# Mutating a minibinder against ACR (COG1399) from Prevotellaceae

Target sequence, possibly one domain of the protein: MGSSEVYKIDLKALEQGQNVLEFDFDDAFFQSLETAEVQHGRLHTTVTVNRTDDYFDLDFHTVGSVVVPCDLCLDDMDQPIEADCRMAAKFGESYSEEDDLVTVAEEEGILDIAWFVYESIELNIPIKHVHAPGKCNPAMISMLEAHSATRSSGDEDENAVDPRWEALSDLRLEE

Starting binder sequence: MENFTPREKRLLRRNLARLRRIMKKAKKRGYSFELFMKKYKPFFESHKFFRYLYEKIKKIAAQ

Predicted complex (target, then binder):
Amino acid sequence: MGSSEVYKIDLKALEQGQNVLEFDFDDAFFQSLETAEVQHGRLHTTVTVNRTDDYFDLDFHTVGSVVVPCDLCLDDMDQPIEADCRMAAKFGESYSEEDDLVTVAEEEGILDIAWFVYESIELNIPIKHVHAPGKCNPAMISMLEAHSATRSSGDEDENAVDPRWEALSDLRLEE
Amino acid sequence: MENFTPREKRLLRRNLARLRRIMKKAKKRGYSFELFMKKYKPFFESHKFFRYLYEKIKKIAAQ
Repeated sequence: MGSSEVYKIDLKALEQGQNVLEFDFDDAFFQSLETAEVQHGRLHTTVTVNRTDDYFDLDFHTVGSVVVPCDLCLDDMDQPIEADCRMAAKFGESYSEEDDLVTVAEEEGILDIAWFVYESIELNIPIKHVHAPGKCNPAMISMLEAHSATRSSGDEDENAVDPRWEALSDLRLEE
Repeated sequence: MENFTPREKRLLRRNLARLRRIMKKAKKRGYSFELFMKKYKPFFESHKFFRYLYEKIKKIAAQ
């Protein structure tokens, strides 16, 4: 395992009505995506595809865990994940993505689900994630407390409204 | 986009669509703008298409 070919669905081969597909994701998956934070995990995704003519409703249900750093002690922790994601696909002349609709080139008919599964996993990691009480590595806590210099990690102001979100969403590619 | 081939421009547009989708969802989940940028910085820097987008976003973030 380690080929991106594993995470592709041949939409043309699906039957009308309901199709159920199963996928497993491990460390190789995360490493192949070169993602910044998540490099390790083990998850199972069930994809339910409801095909009506050449329109595809996809429902992803992902269950498993990923490894992320604890926000308190900075040591690794297992983060349970249970994520649901819905999207639609249809055929067209060329590939495009808009919101949760993907248009796939009809002559190929292949949908690569890797990014959408990763997106669903990543967005379901809690914004603040720490070990259960008393489970932090005491050596890491003592080390952090022993250093009296300015700490590099600051508090995030999760309640701040930031107008840069709107400017970013309006970003256009210059021609 | 001055130095991108037509195929590279299509990939850049796809990645912009993906970035916008993640941003919308991250904002709804309560991410601050700074946390979002920090978390996705290495991802942006690993590919030239995302690096190009990152440089434009960084300009906005500096305002």

The site examined includes the target's helical residues around Trp115–Asn124 and Asn159–Ser169, an acidic stretch from Glu97 to Asp100, and nearby loops. The starting three-helix binder could not be placed reliably on the target. All structures, and all verdicts on whether a mutation helped binding, were computed rather than measured.

Each variant was compared with the parent sequence, the best design up to that point. Residues belong to the binder unless marked as the target's.

## Arg29→Lys

Arg29, in helix 1, had no defined partners because the starting placement was uncertain. With lysine, predicted affinity rose sharply, and this variant became the parent sequence. Lys29 hydrogen-bonded to target Asn124, although that bond hardly explains so large a gain.

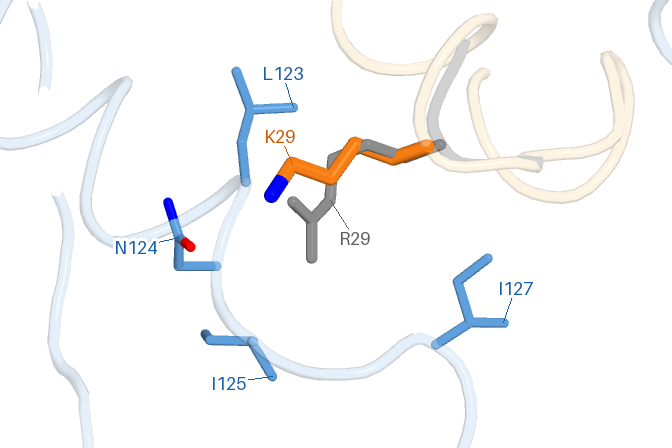
Arg29→Lys near target Leu123 and Asn124, with the old side chain gray, the new one orange and target residues blue. These views use one predicted model apiece and draw its polar contacts as dashes; the text follows the consensus of the predictions, so the two can differ.

## Leu16→Arg, Leu19→Gly and Arg21→Glu

In helix 1, Leu16 lay against target Leu171 and Leu173, and Leu19 grazed target Leu168. Arg21 formed salt bridges with target Glu97 and Glu119 and hydrogen-bonded to the target's Asp99 backbone. Predicted binding was greatly reduced. No reliable placement remained. Putting a negative charge among acids is a plausible cause, but so is removing the leucines.

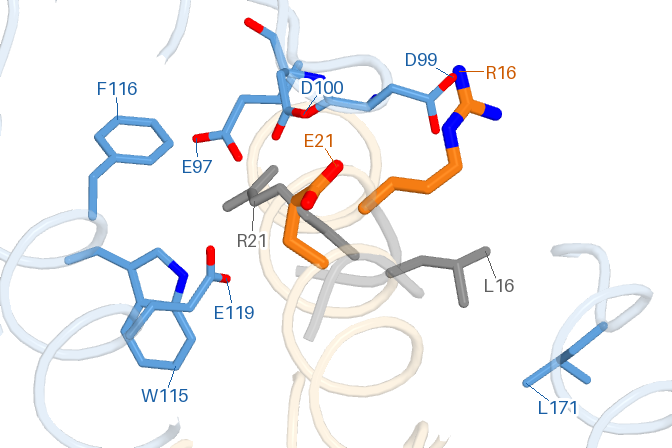
Leu16→Arg and Arg21→Glu overlaid on the parent's pose, near target Glu97, Glu119 and Leu171.

## Met1→Phe and Phe33→Leu

Terminal Met1 touched target Glu174 and Glu175, while Phe33 in helix 2 rested on target Arg164, Trp165 and Leu168. The pair was predicted to be deleterious. Phe1 lay against target Leu173 and Glu174, and Leu33 kept the old partners, so the contacts offered no clear explanation.

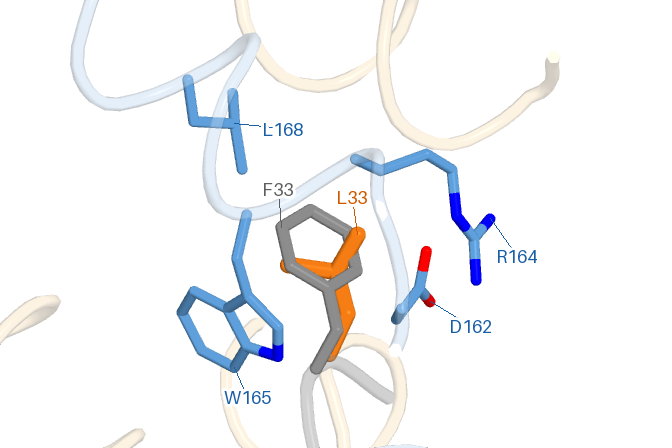
Phe33→Leu beside target Arg164, Trp165 and Leu168.

## Arg20→Lys and Tyr40→Phe

Arg20 in helix 1 hydrogen-bonded to the backbone of target Ser169 and Leu171, close to the like-charged target Arg172. Tyr40 in helix 2 leaned on target Glu122. Predicted affinity increased, and both mutations entered the parent sequence.

Lys20 kept the backbone bonds without the close approach to Arg172, and Phe40 still met Glu122. Tyr31 and Leu35 also gained contacts with target Leu123 and Ile127, respectively. Less repulsion may have helped, but neither mutation was tested alone.

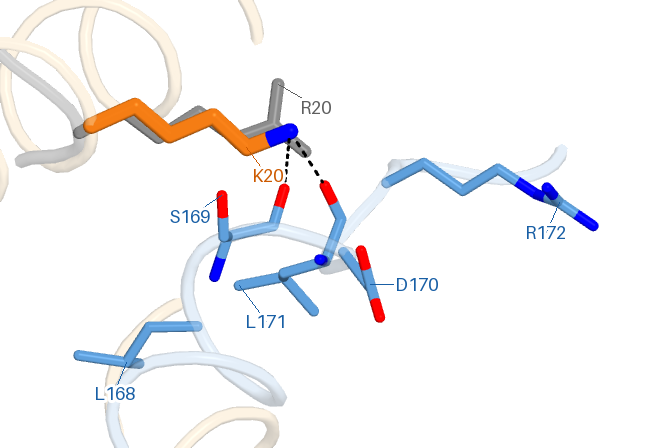
Arg20→Lys beside target Ser169, Leu171 and Arg172.

## Met23→Gly

Met23 in helix 1 contacted target Trp165, Leu168 and Ser169. Removing its side chain was predicted to be neutral, so the parent was retained. Gly23 only brushed Trp165 and Leu168, while Lys20 reached Leu168, perhaps compensating.

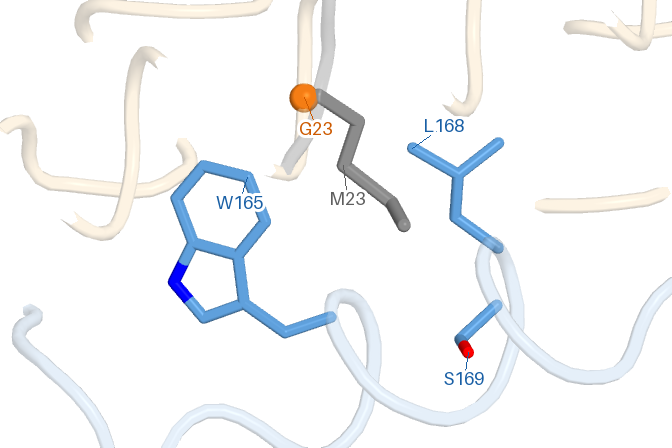
Met23→Gly facing target Trp165, Leu168 and Ser169.

## Lys24→Arg, Glu34→Asp and Ile57→Leu

Lys24 in helix 1 paired with target Asp99, Glu34 in helix 2 paired with target Arg164, and Ile57 in helix 3 touched target Leu168. Predicted binding was essentially unchanged, and the parent stayed. These conservative replacements preserved their partners, which probably explains the tolerance. Arg24 also bridged to target Asp100, without evident overall benefit.

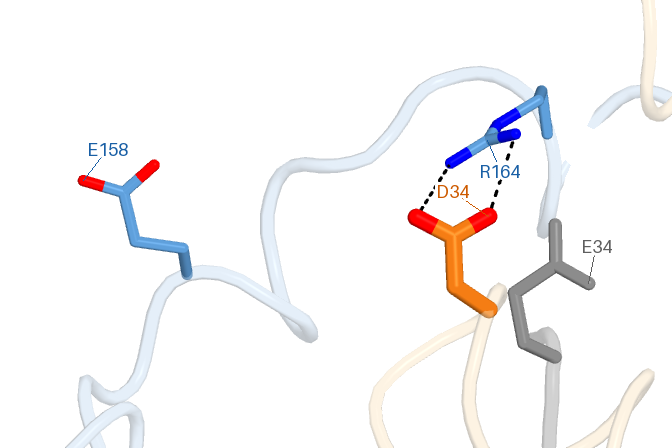
Glu34→Asp near target Glu158 and Arg164.

## Leu12→Phe, Ile22→Ser and Phe33→Leu

In helix 1, Leu12 skimmed target Leu173, and Ile22 sat against target Glu119 and Leu123. Phe33 covered target Asp162, Arg164, Trp165 and Leu168. By the model, this variant was much less likely to bind.

The binder shifted position. Phe12 met Leu173 more fully, Leu33 lost Asp162, and Ser22 gave up Leu123 while hydrogen-bonding to target Trp115 and Glu119. Those bonds may have been a poor substitute for nonpolar packing, though no mutation was isolated.

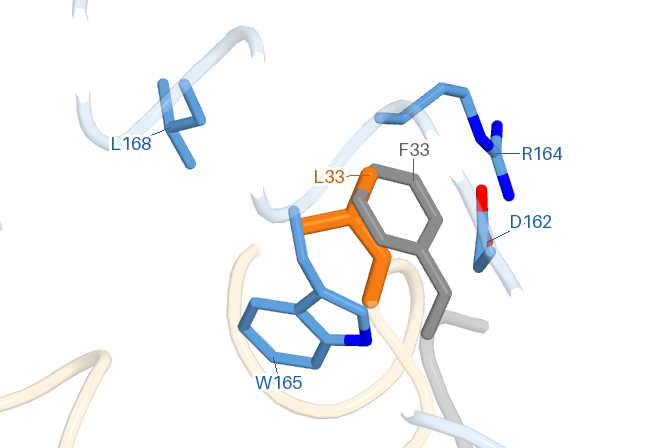
Phe33→Leu among target Asp162, Arg164, Trp165 and Leu168.

## Phe36→Arg

Phe36 in helix 2 rested against target Trp165. Predicted affinity fell with arginine. Arg36 made only glancing contact with target Glu122, Leu123 and Trp165, suggesting that this largely nonpolar spot accommodated a long, charged side chain poorly.

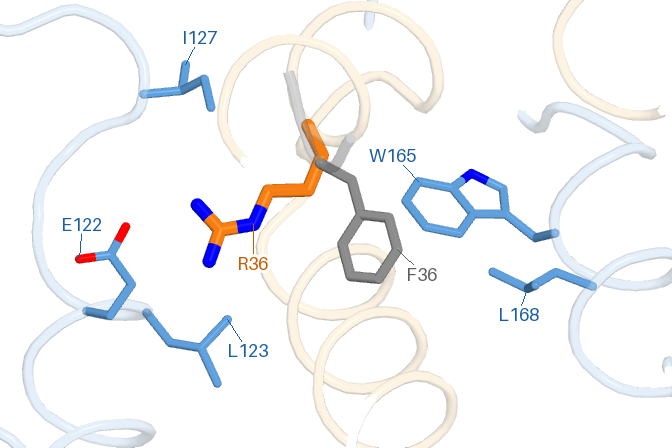
Phe36→Arg near target Glu122, Leu123 and Trp165.

## Arg21→Lys, Ala26→Gln and Lys27→Arg

Along helix 1, Arg21 bridged target Glu97 and Glu119, Ala26 lightly touched target Leu123, and Lys27 lay on target Trp165. The combination was predicted to be strongly deleterious. The binder could no longer be placed with confidence. Lysine keeps the charge at position 21 but may not reproduce arginine's branched hydrogen bonding, although the other mutations could also have contributed.

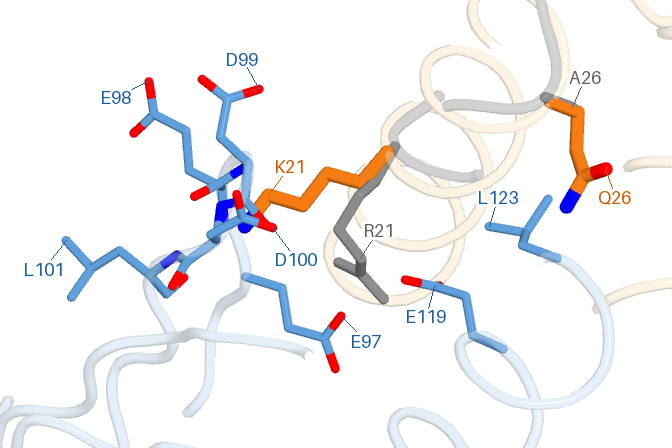
Arg21→Lys and Ala26→Gln overlaid on the parent's pose, near target Glu97, Glu119 and Leu123.

## Lys25→Arg

Lys25 in helix 1 formed salt bridges with target Asp100 and Glu119 and touched target Leu123. Predicted affinity held roughly steady, and lysine was kept. Arg25 preserved these interactions and added a hydrogen bond to the target's Arg86 backbone. Either long, positive side chain apparently sufficed.

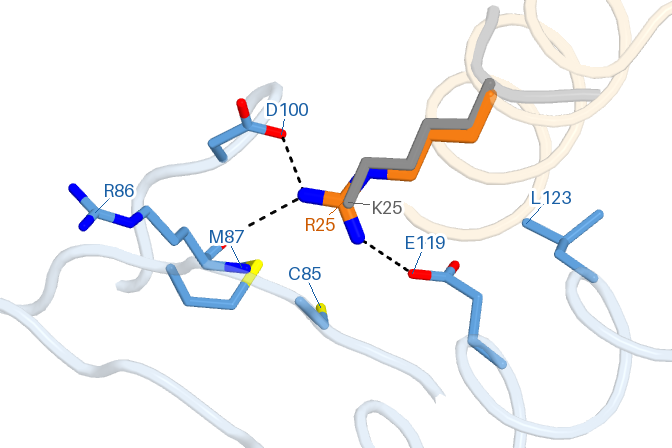
Lys25→Arg among target Arg86, Asp100, Glu119 and Leu123.

## Met23→Leu, Phe33→Ile and Phe36→Val

All three original residues touched target Trp165, with Met23 and Phe33 also reaching target Leu168. Together, the mutations were predicted to be neutral and were not retained. Leu23 and Ile33 still met both residues, Val36 only grazed Trp165, and Tyr31 gained hydrogen bonds to the target backbone. Aromatic rings therefore seemed dispensable here, at least in this nonpolar combination.

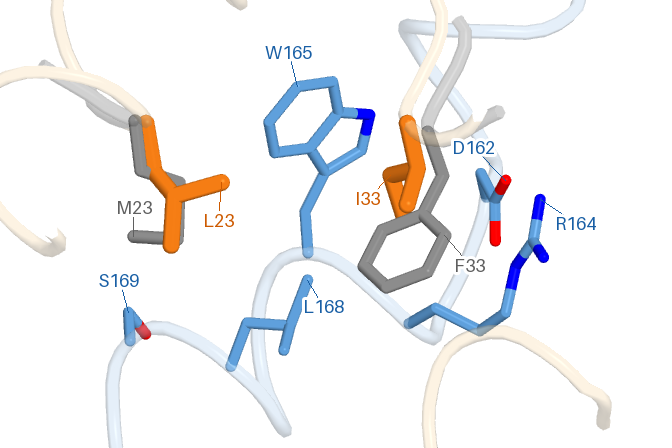
Phe33→Ile and Met23→Leu around target Trp165 and Leu168.

## Met23→Gly, Lys27→Arg and Phe43→Ile

Met23 and Lys27 both contacted target Trp165, while Phe43 in helix 2 lay against target Trp115. Predicted binding was greatly improved, and all three mutations joined the parent sequence.

Arg27 stayed on Trp165, adding a salt bridge to target Glu166 and a hydrogen bond to the target's Ala160 backbone. Ile43 kept Trp115, and Gly23 scarcely met the target. Since Met23→Gly alone had been predicted neutral, the gain probably required at least one other mutation. Arg27's new bonds are an appealing explanation, but it had also appeared in a poorly performing combination and was never isolated.

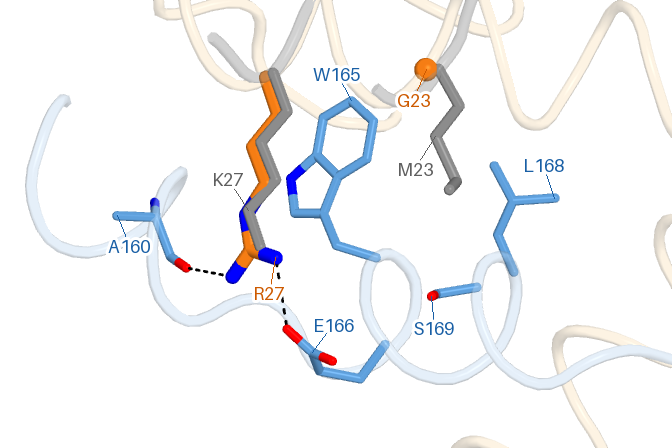
Lys27→Arg and Met23→Gly near target Ala160, Trp165 and Glu166.

## Arg21→Tyr

Arg21 still bridged target Glu97 and Glu119, bonded to the target's Asp99 backbone, and touched target Asp100 and Phe116. Predicted affinity fell steeply. With this mutation alone, the model found no dependable binding position. Together with the glutamate and lysine variants, this suggested that the acidic pocket needed both arginine's charge and its hydrogen-bonding geometry.

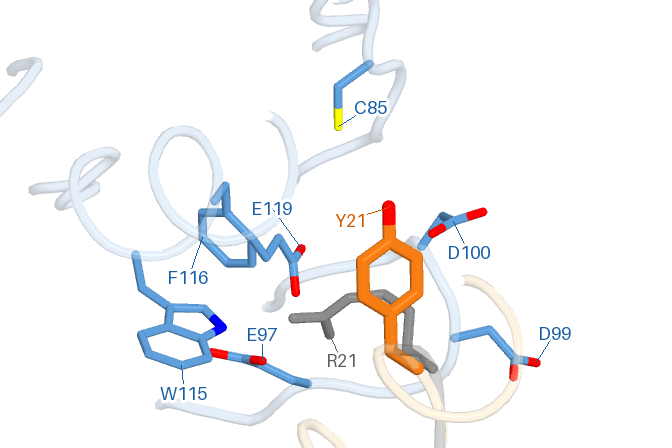
Arg21→Tyr overlaid on the parent's pose, near target Glu97, Asp99 and Glu119.

## Lys38→Val

Lys38 in helix 2 formed a salt bridge with Glu37 in a target loop. Valine made the binder far less likely to bind, by the model. Val38 had no persistent partner, and some contacts of Lys20 and Arg21 changed. The lost salt bridge probably mattered, and valine's lower helix preference may have added to the cost.

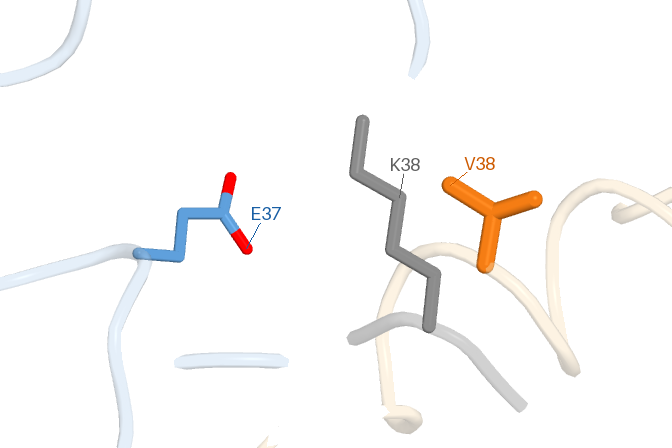
Lys38→Val opposite target Glu37.

## Lys20→Arg and Tyr31→Leu

Lys20 touched target Leu168 and bonded to the target's Leu171 backbone. Tyr31, in the loop after helix 1, hydrogen-bonded to the target's Glu122 backbone and lay against target Leu123 and Ile127. Predicted affinity decreased. Arg20 added a backbone bond to target Ser169 but again approached target Arg172, while Leu31 kept only Ile127. Either repulsion or the lost tyrosine contacts could account for the decline.

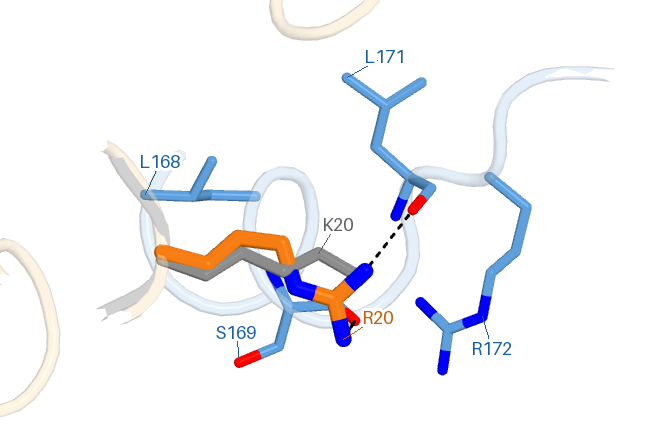
Lys20→Arg beside target Leu168, Ser169, Leu171 and Arg172.

## Leu16→Met, Arg18→Met and Tyr31→His

Leu16 touched target Leu171 and Leu173. Arg18, also in helix 1, paired with target Glu97 and leaned on target Trp115, while Tyr31 engaged target Glu122, Leu123 and Ile127. Predicted binding was reduced. Met16 kept its partners and added target Arg172, but Met18 retained only Trp115 and His31 only Ile127. Either lost polar interaction may have been responsible.

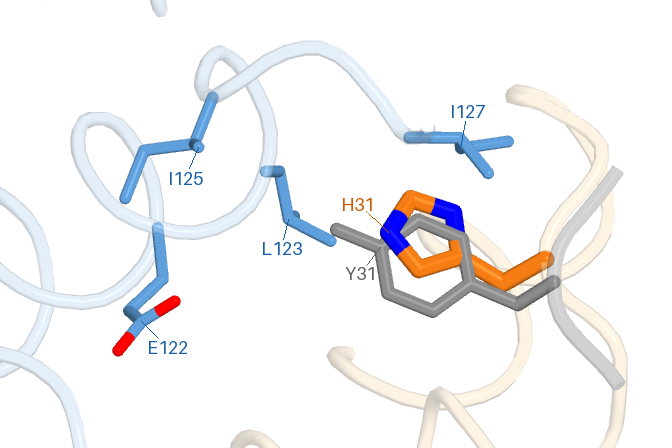
Tyr31→His near target Glu122, Leu123 and Ile127.

## Arg18→Met and Tyr54→Phe

Arg18 formed its salt bridge with target Glu97, and Tyr54 in helix 3 hydrogen-bonded to target Arg164. These mutations were predicted to be deleterious. Met18 again lost Glu97, and Phe54, lacking the hydroxyl, made no lasting target contact. Both Met18 variants also lost Arg21's bond to the target's Asp99 backbone, hinting that Arg18 supported its neighbor, though it was never changed alone.

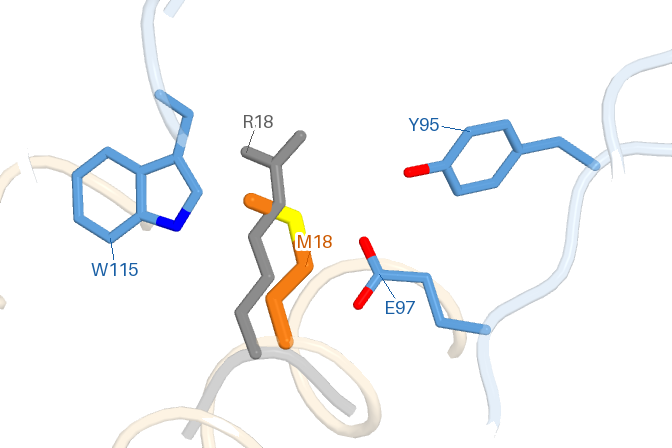
Arg18→Met beside target Tyr95, Glu97 and Trp115.

## The resulting design and what this target favors

The best design carried Arg20→Lys, Met23→Gly, Lys27→Arg, Arg29→Lys, Tyr40→Phe and Phe43→Ile. Its interface was confidently modelled, and its predicted binding far exceeded that of the start.

Final binder sequence: MENFTPREKRLLRRNLARLKRIGKKARKKGYSFELFMKKFKPIFESHKFFRYLYEKIKKIAAQ

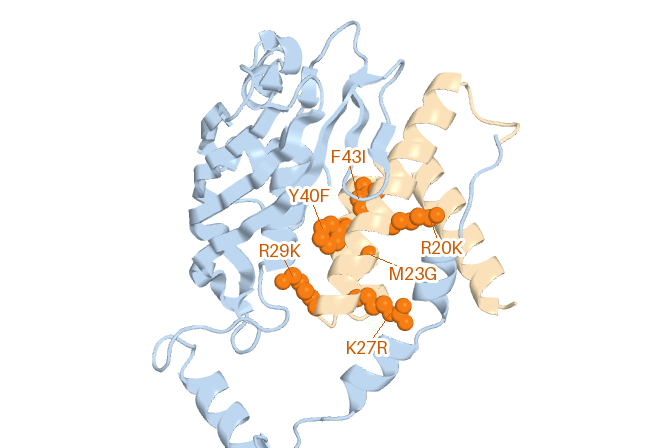
The final complex, with the target pale blue, the binder pale orange and side chains differing from the start as orange spheres.

The predictions favor positive side chains facing the target's acids. The clearest cases are Arg21, between target Glu97 and Glu119, and Lys38, opposite target Glu37. Positions 24 and 25 appear to accept lysine or arginine. Lysine is preferred to arginine at 29, where it finally bonded to the target's Leu123 backbone.

Evidence from combined mutations more tentatively supports Arg18 near target Glu97, Arg27 near target Glu166, and Lys20 beside the target's Leu171 backbone. It also supports keeping the hydrogen-bonding tyrosines at 31 and 54.

Nonpolar side chains appear to suit positions 16, 22, 33, 36, 40 and 43, which cover the target's exposed leucines and tryptophans, while position 23 needs no side chain. The predictions argue against replacing Arg21, trading Lys38 for valine, or putting arginine at 36, and they suggest caution about exchanging nonpolar packing for extra hydrogen bonds.